Engineer: The target is small ribosomal subunit protein bS16.

Target sequence: MVVIRLARGGAKKRPFFNIVATDSRNRRDGRFIERIGFYNPVASGAEESVRIAQDRLAYWQGVGAQLSPTVARLVAQAGKAAA

Starting minibinder: SDEELKEQLETVMREADLDDDNAIAYMFVDIVLELDPDGNKKLTESRHKMFKDKLVAALRKKGKHRQADKIEELFDKTEYNKLDISKVMDIISQ

Co-folded model of the target and the binder:
Amino acid sequence: MVVIRLARGGAKKRPFFNIVATDSRNRRDGRFIERIGFYNPVASGAEESVRIAQDRLAYWQGVGAQLSPTVARLVAQAGKAAA
Amino acid sequence: SDEELKEQLETVMREADLDDDNAIAYMFVDIVLELDPDGNKKLTESRHKMFKDKLVAALRKKGKHRQADKIEELFDKTEYNKLDISKVMDIISQ
């Protein structure tokens, strides 16, 4: 099953999380199909804390991919900011 | 359902492969998004304390008592809504 979830990237002291479409059986920090965005919990000032490619999100949801609870929260947060 | 149970078991097995630093980082993100769902970094005083308590408990469960002590000190001397998220991540990443 394809899921959309966070996968840690970035440096140890500068956490950065990729939002990825991946097989749910893959290791969380391992192989994935596509990166569709990012989350930077330590973003400051005018830095983007979250970016989600909405066209890629719609594609994956349209083919039955499920969002992890954490990604679902980020999508909701990003939707409020755009509104 | 059997499919949901299988997926939950597979998720647990995959997360068991994470090292301590990554597991703490994912837990940190879950706490931040739970307590600041709008992303505005404005916590109430009670949510500031809840953030400290959850983070400290997780660090102590992993045996990271020095980091837990540093987190308690940082939160206790920091006014709510003025928490430096970068500093928190620096401490938990040591």

Analyst: All structures and binding effects here are computed, not measured.

Engineer: Binder M89, in helix 5, rests against target P15 and V42. If M89Y were the only difference, would binding remain the same?

Analyst: No, predicted binding increases. Y89 keeps target P15 and trades V42 for K13, so the ring may fit that loop better. This becomes the parent sequence.

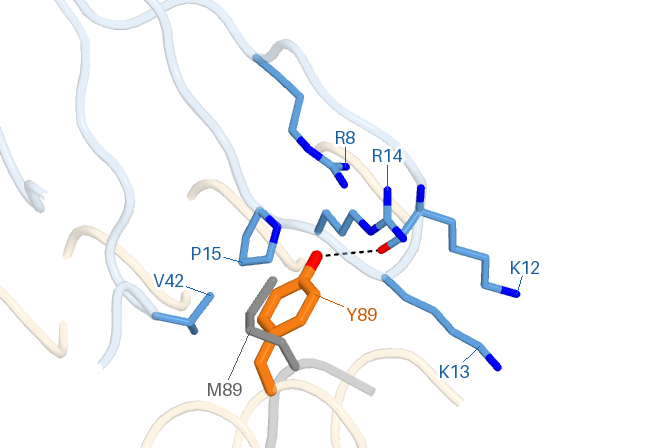
M89Y (old side chain gray, new orange) with target R8, K12, K13, R14, P15 and V42 (blue). Here and below, any dashes link polar atoms that lie close in one sampled model; the text follows the consensus of the predictions, so the two can differ.

Engineer: Binder F28, in helix 2, contacts target P41 and V42. Up, down, or flat after F28W?

Analyst: About flat, as modelled. W28 touches only target P41, and the larger ring apparently adds little. F28 stays.

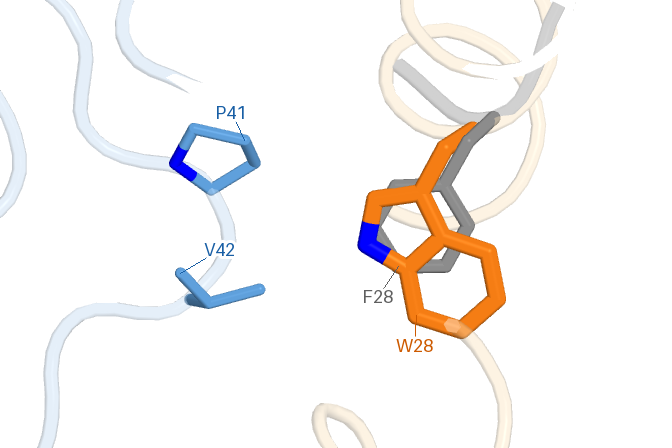
F28W with target P41 and V42.

Engineer: Binder S93, in helix 5, grazes target K12. Does S93A enhance binding?

Analyst: No, predicted binding is essentially unaltered. Alanine makes the same marginal contact, suggesting a peripheral position. S93 stays.

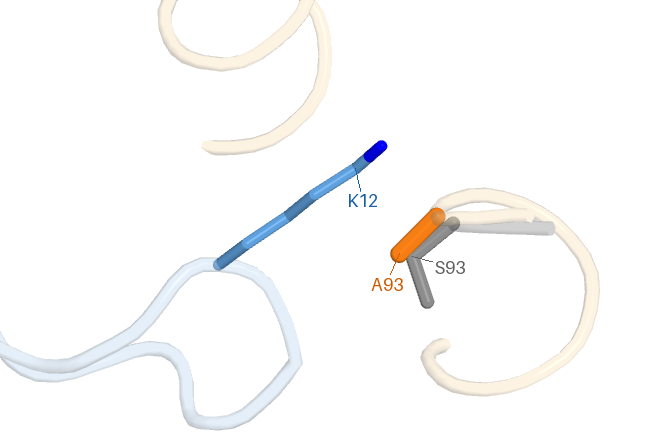
S93A with target K12.

Engineer: Binder L33, in helix 2, lies against target Y39, R73 and L74, while binder loop residue K41 hydrogen-bonds to target A43's backbone. Does L33K with K41E cost us anything?

Analyst: Yes, much of the predicted binding, and no reliable pose emerges. Burying a charge at 33 could be responsible, but neither mutation is isolated.

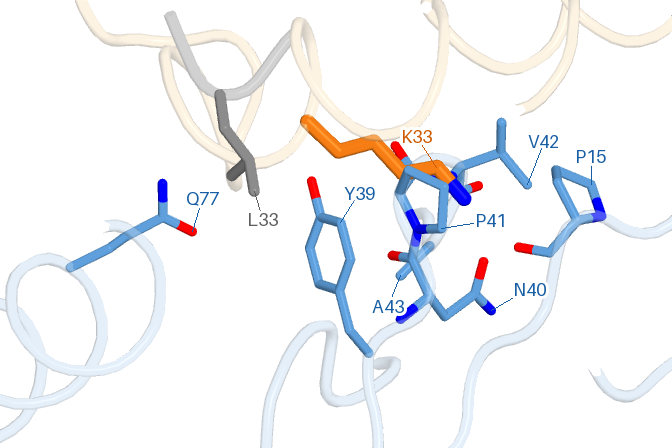
L33K overlaid on the parent pose, with target Y39, P41, V42, A43 and Q77.

Engineer: In binder helix 2, D21 touches target K12. Binder Y26 nestles among target L6, A7, R8, F17, R28 and D29, hydrogen-bonding to D29 and R8's backbone. Would binding remain the same with D21E and Y26S?

Analyst: No, it is predicted to decrease, leaving the pose uncertain. Serine probably cannot fill the tyrosine's pocket.

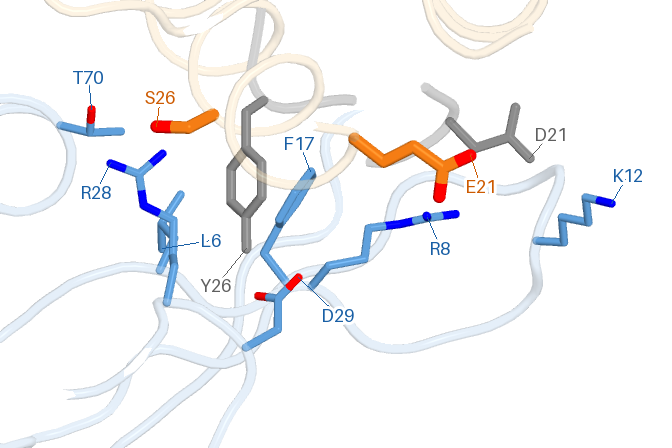
Y26S and D21E with target L6, R8, K12, F17, R28 and D29.

Engineer: Binder N22, in helix 2, hydrogen-bonds to target R8 and D29, and binder loop residue G39 brushes target Q77. Up, down, or flat after N22E with G39L?

Analyst: Far down in the prediction, with no dependable pose. Glutamate may repel target D29, and leucine may strain the binder's loop.

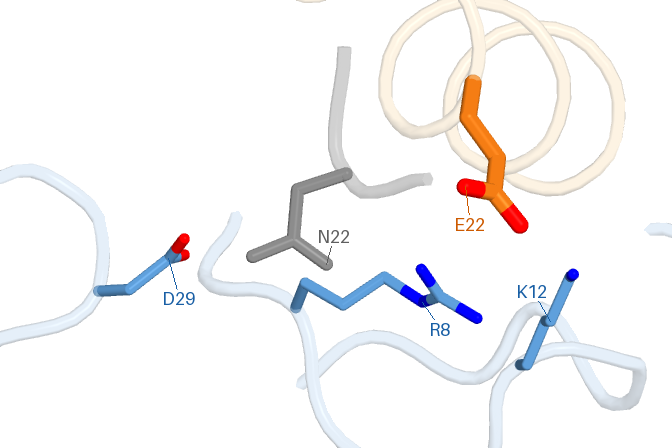
N22E overlaid on the parent pose, with target R8, K12 and D29.

Engineer: Binder D21 touches target K12, and binder S86, in helix 5, meets target V42. Does D21E with S86A enhance binding?

Analyst: Yes, predicted binding rises greatly, and both join the parent sequence. Binder E21 forms a salt bridge with target R8, binder E34 gains one with target R73, and A86 keeps the V42 contact. Glutamate's reach and alanine's nonpolar surface could both contribute.

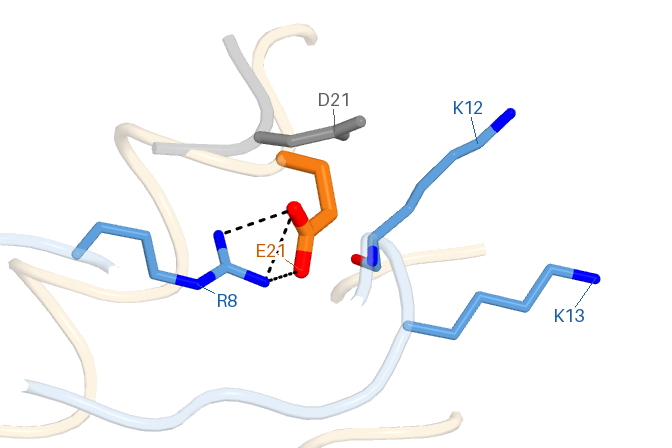
D21E with target R8, K12 and K13.

Engineer: In binder helix 2, A25 rests on target R8 and Y26 fills its pocket. Does A25D with Y26L cost us anything?

Analyst: Yes, the computed loss is large. D25 touches target F17 and pairs with R8, but binder E21 and N22 lose their bonds to that arginine, and L26 only skims target R28. Competition for R8 and an underfilled pocket are both plausible causes.

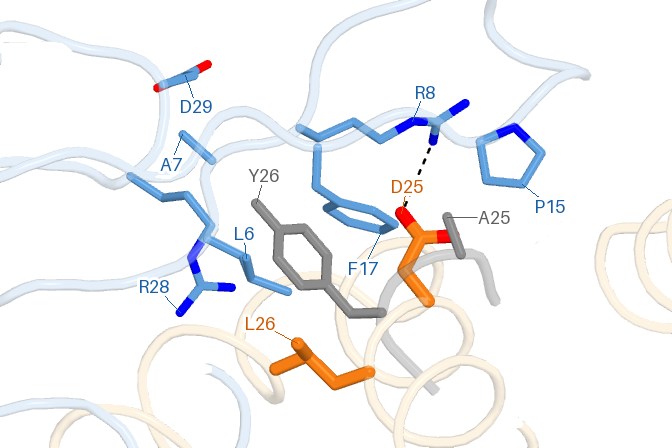
Y26L and A25D with target L6, R8, F17, R28 and D29.

Engineer: Binder Y26 occupies that pocket, while F28 now lightly touches target P41 and V42. Would binding remain the same with Y26R and F28A?

Analyst: No, it is expected to fall sharply, and the pose is unresolved. Arginine may be unwelcome beside target R8 and R28, though losing the F28 ring could also matter.

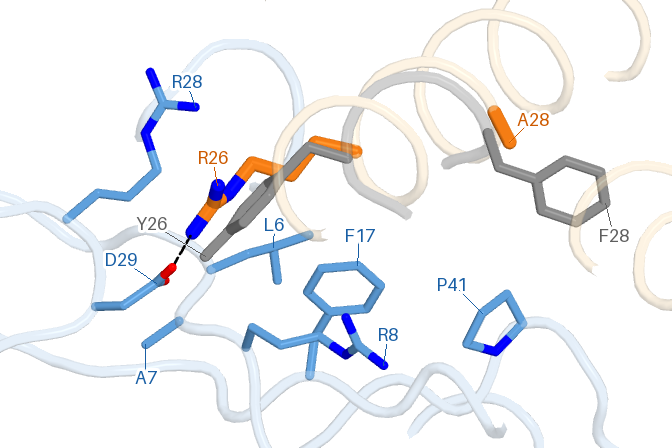
Y26R and F28A with target R8, F17, R28, D29 and P41.

Engineer: Binder E21 pairs with target R8. Up, down, or flat after E21Y?

Analyst: Steeply down, as modelled. Y21 leans on target K12, and the salt bridges to target R8 and R73 disappear. This single mutation suggests that glutamate's charge matters here.

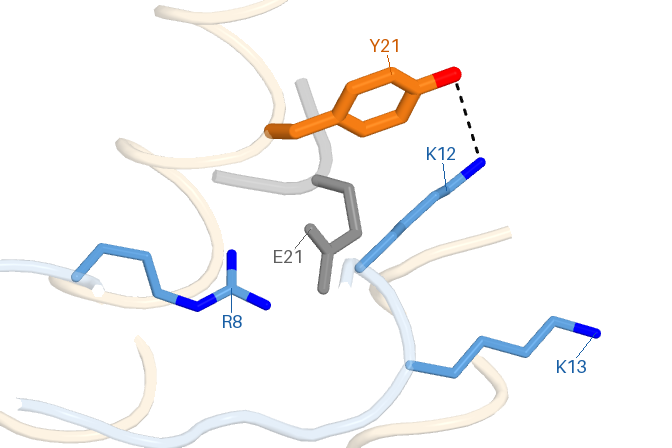
E21Y with target R8, K12 and K13.

Engineer: Binder Y26 sits in its pocket, and the backbone of binder loop residue P37 hydrogen-bonds to target Q77. Does Y26H with P37T enhance binding?

Analyst: No, it reduces predicted binding. Histidine keeps much of the pocket but loses target A7 and R8, while T37 hardly reaches Q77. Either loss may contribute.

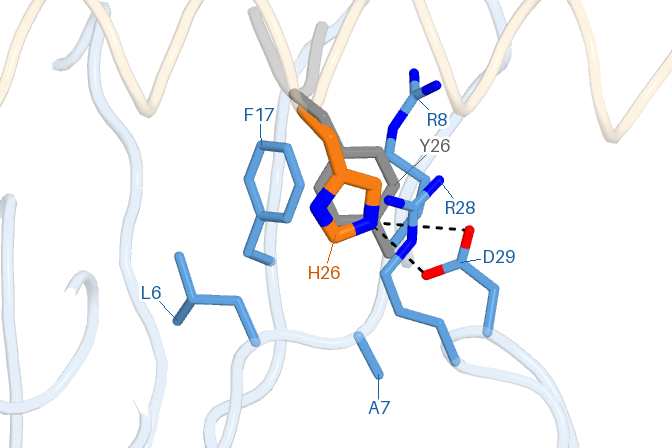
Y26H with target L6, A7, R8, F17, R28 and D29.

Engineer: Binder G39 makes only glancing contact with target Q77. Does G39H cost us anything?

Analyst: Yes, predicted binding drops heavily. Histidine adds contacts with target S49, V50 and Q77, but binder P37 loses its hydrogen bond and E34 its salt bridge. Glycine may permit a loop shape worth more than the added contacts.

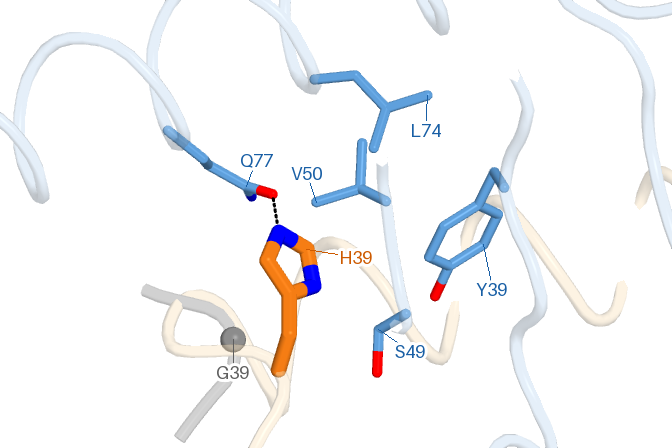
G39H with target S49, V50 and Q77.

Engineer: Binder V29, in helix 2, sits against target F17, Y39 and P41. If V29A were the only difference from the parent sequence, would binding remain the same?

Analyst: No, computed binding decreases. Alanine retains only target F17, probably leaving this hydrophobic patch less well covered.

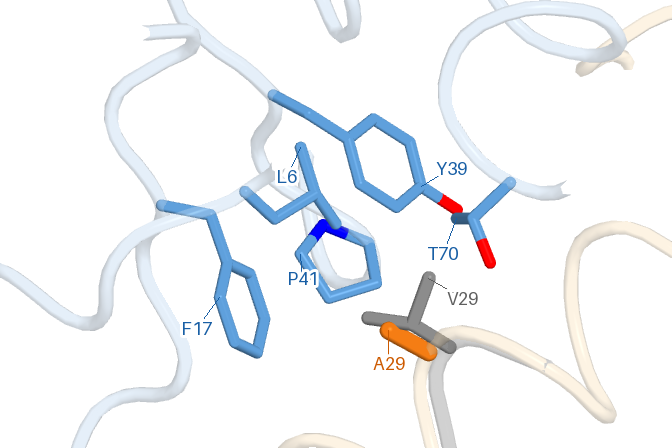
V29A with target F17, Y39 and P41.

Engineer: Binder Y26 fills the pocket, and binder loop residue D38 forms a salt bridge with target K80. Up, down, or flat after Y26Q with D38Y?

Analyst: Far down, by prediction. Q26 hydrogen-bonds to target R28 and T70 without the ring's packing, and Y38 touches K80 without pairing charges. Both may be poor trades.

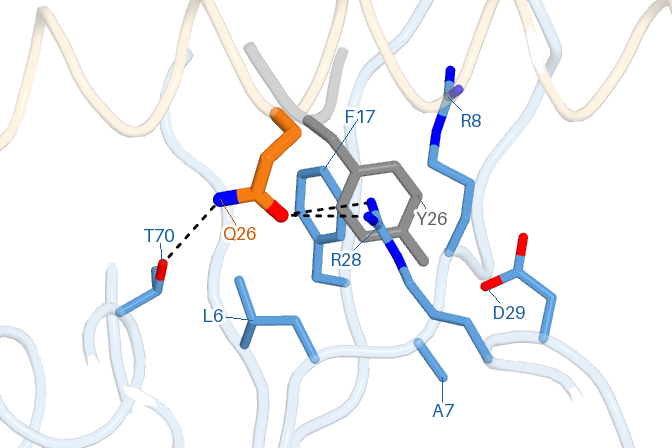
Y26Q with target R8, F17, R28, D29 and T70.

Engineer: Binder N22 bonds to target R8 and D29, and binder A86 meets target V42. Does N22K with A86F enhance binding?

Analyst: No, it greatly reduces predicted binding, and no trustworthy pose remains. Lysine may repel target R8, and phenylalanine may crowd V42.

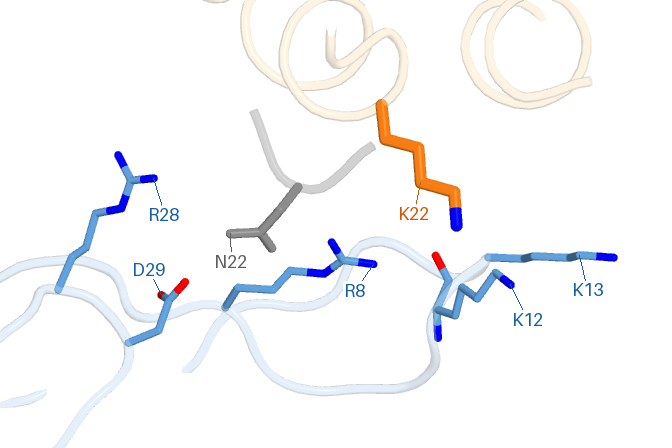
N22K overlaid on the parent pose, with target R8, K12, R28 and D29.

Engineer: In binder helix 2, Y26 holds the pocket and E34 pairs with target R73. Does Y26T with E34D cost us anything?

Analyst: Yes, the expected loss is large. D34 keeps the salt bridge, but T26 only bonds to target R28, the pose shifts, and binder N22 loses its hydrogen bonds. The missing ring seems the likelier cause.

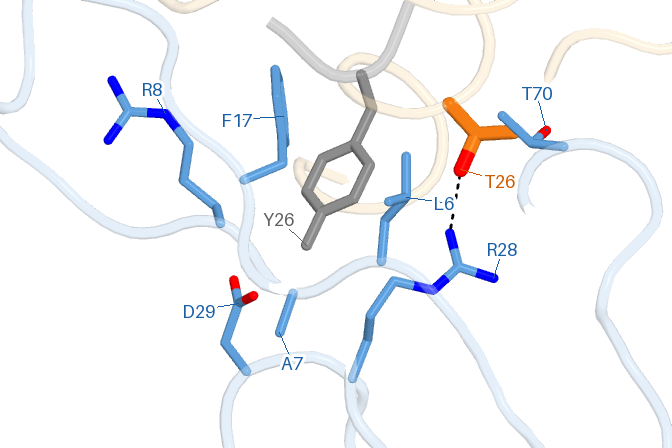
Y26T with target L6, R8, F17, R28 and D29.

Engineer: Binder P37 and D38 engage target Q77 and K80, respectively. Would binding remain the same with P37S and D38E?

Analyst: No, it is predicted to fall steeply, with no clear pose. The charge is preserved, so proline's rigidity or aspartate's shorter length may matter.

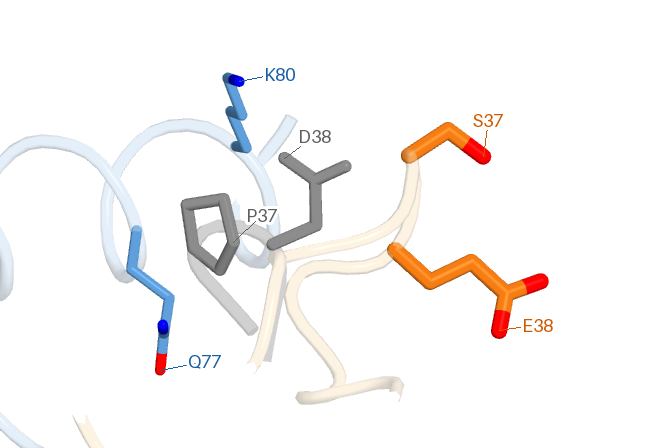
P37S and D38E overlaid on the parent pose, with target Q77 and K80.

Engineer: Binder K41 bonds to the backbone of target P41 and A43, and binder Y89 rests on target P15. Up, down, or flat after K41R with Y89R?

Analyst: Sharply down, as computed. R41 loses target A43, while R89 keeps target P15 and bonds to K13's backbone. These modest changes don't explain so large a drop.

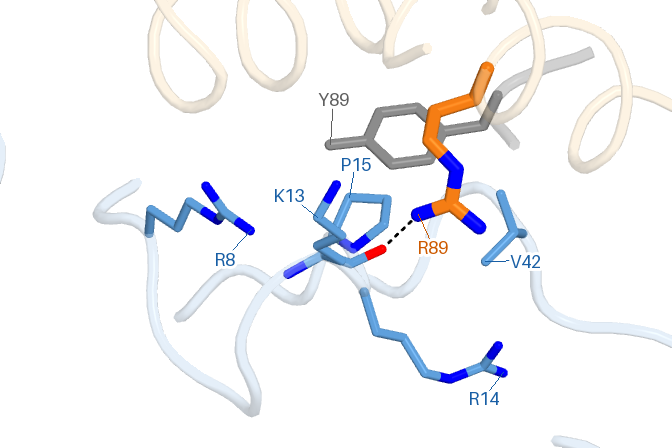
Y89R with target R8, K13, R14, P15 and V42.

Engineer: Binder V29 covers target F17, Y39 and P41, and binder E34 pairs with target R73. Does V29A with E34I enhance binding?

Analyst: Yes, it enhances predicted binding, and both are kept. A29 touches target F17 and Y39, and I34 only grazes R73. Binder Q8 gains a hydrogen bond to target R73, while binder V32 and L33 pick up target P41 and Y39. Since V29A alone fares worse in its own round, E34I appears to help in this pairing, perhaps by letting the helix settle differently.

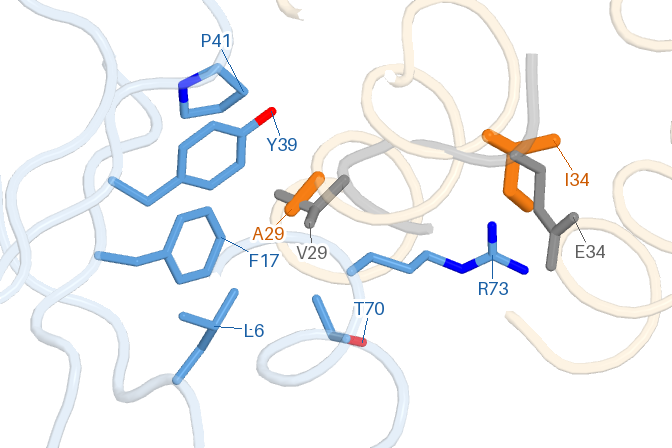
V29A and E34I with target F17, Y39, P41 and R73.

Engineer: Which design ranks highest overall?

Analyst: The one carrying D21E, V29A, E34I, S86A and M89Y, with a confidently modelled interface and far better predicted binding than the start.

Its sequence: SDEELKEQLETVMREADLDDENAIAYMFADIVLILDPDGNKKLTESRHKMFKDKLVAALRKKGKHRQADKIEELFDKTEYNKLDIAKVYDIISQ

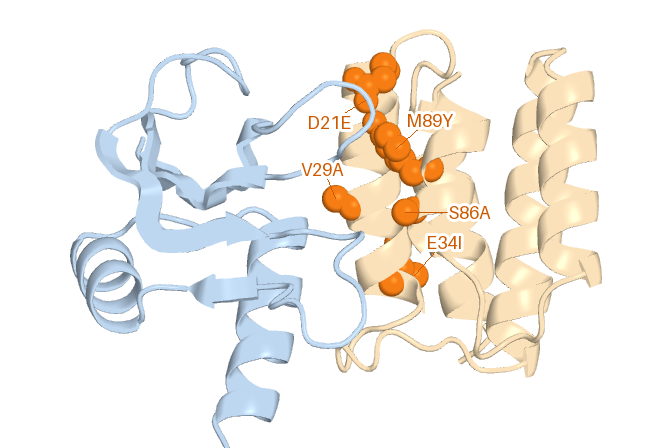
The final complex, with target pale blue, binder pale orange and side chains differing from the start as orange spheres.

Engineer: What does this target want from a binder?

Analyst: The predictions favor an interface carried by binder helix 2. Tyrosine at 26 supplies both a ring and hydrogen bonds in the pocket around target R8, F17 and D29. Every replacement fares worse, though each comes with a second mutation. Nearby, they favor glutamate at binder 21 to reach target R8, and neutral asparagine at 22 between the opposite charges of R8 and D29.

They also favor nonpolar side chains at binder 29 and 33, with alanine at 29 preferred only alongside I34. Binder helix 5 does best with a small alanine at 86 and tyrosine at 89, and the binder's loop with P37, D38, G39 and K41 intact. They argue against losing the charge at 21 or adding bulk at 39 and, less certainly because those mutations come in pairs, against charges at 22, 25, 33 and 89.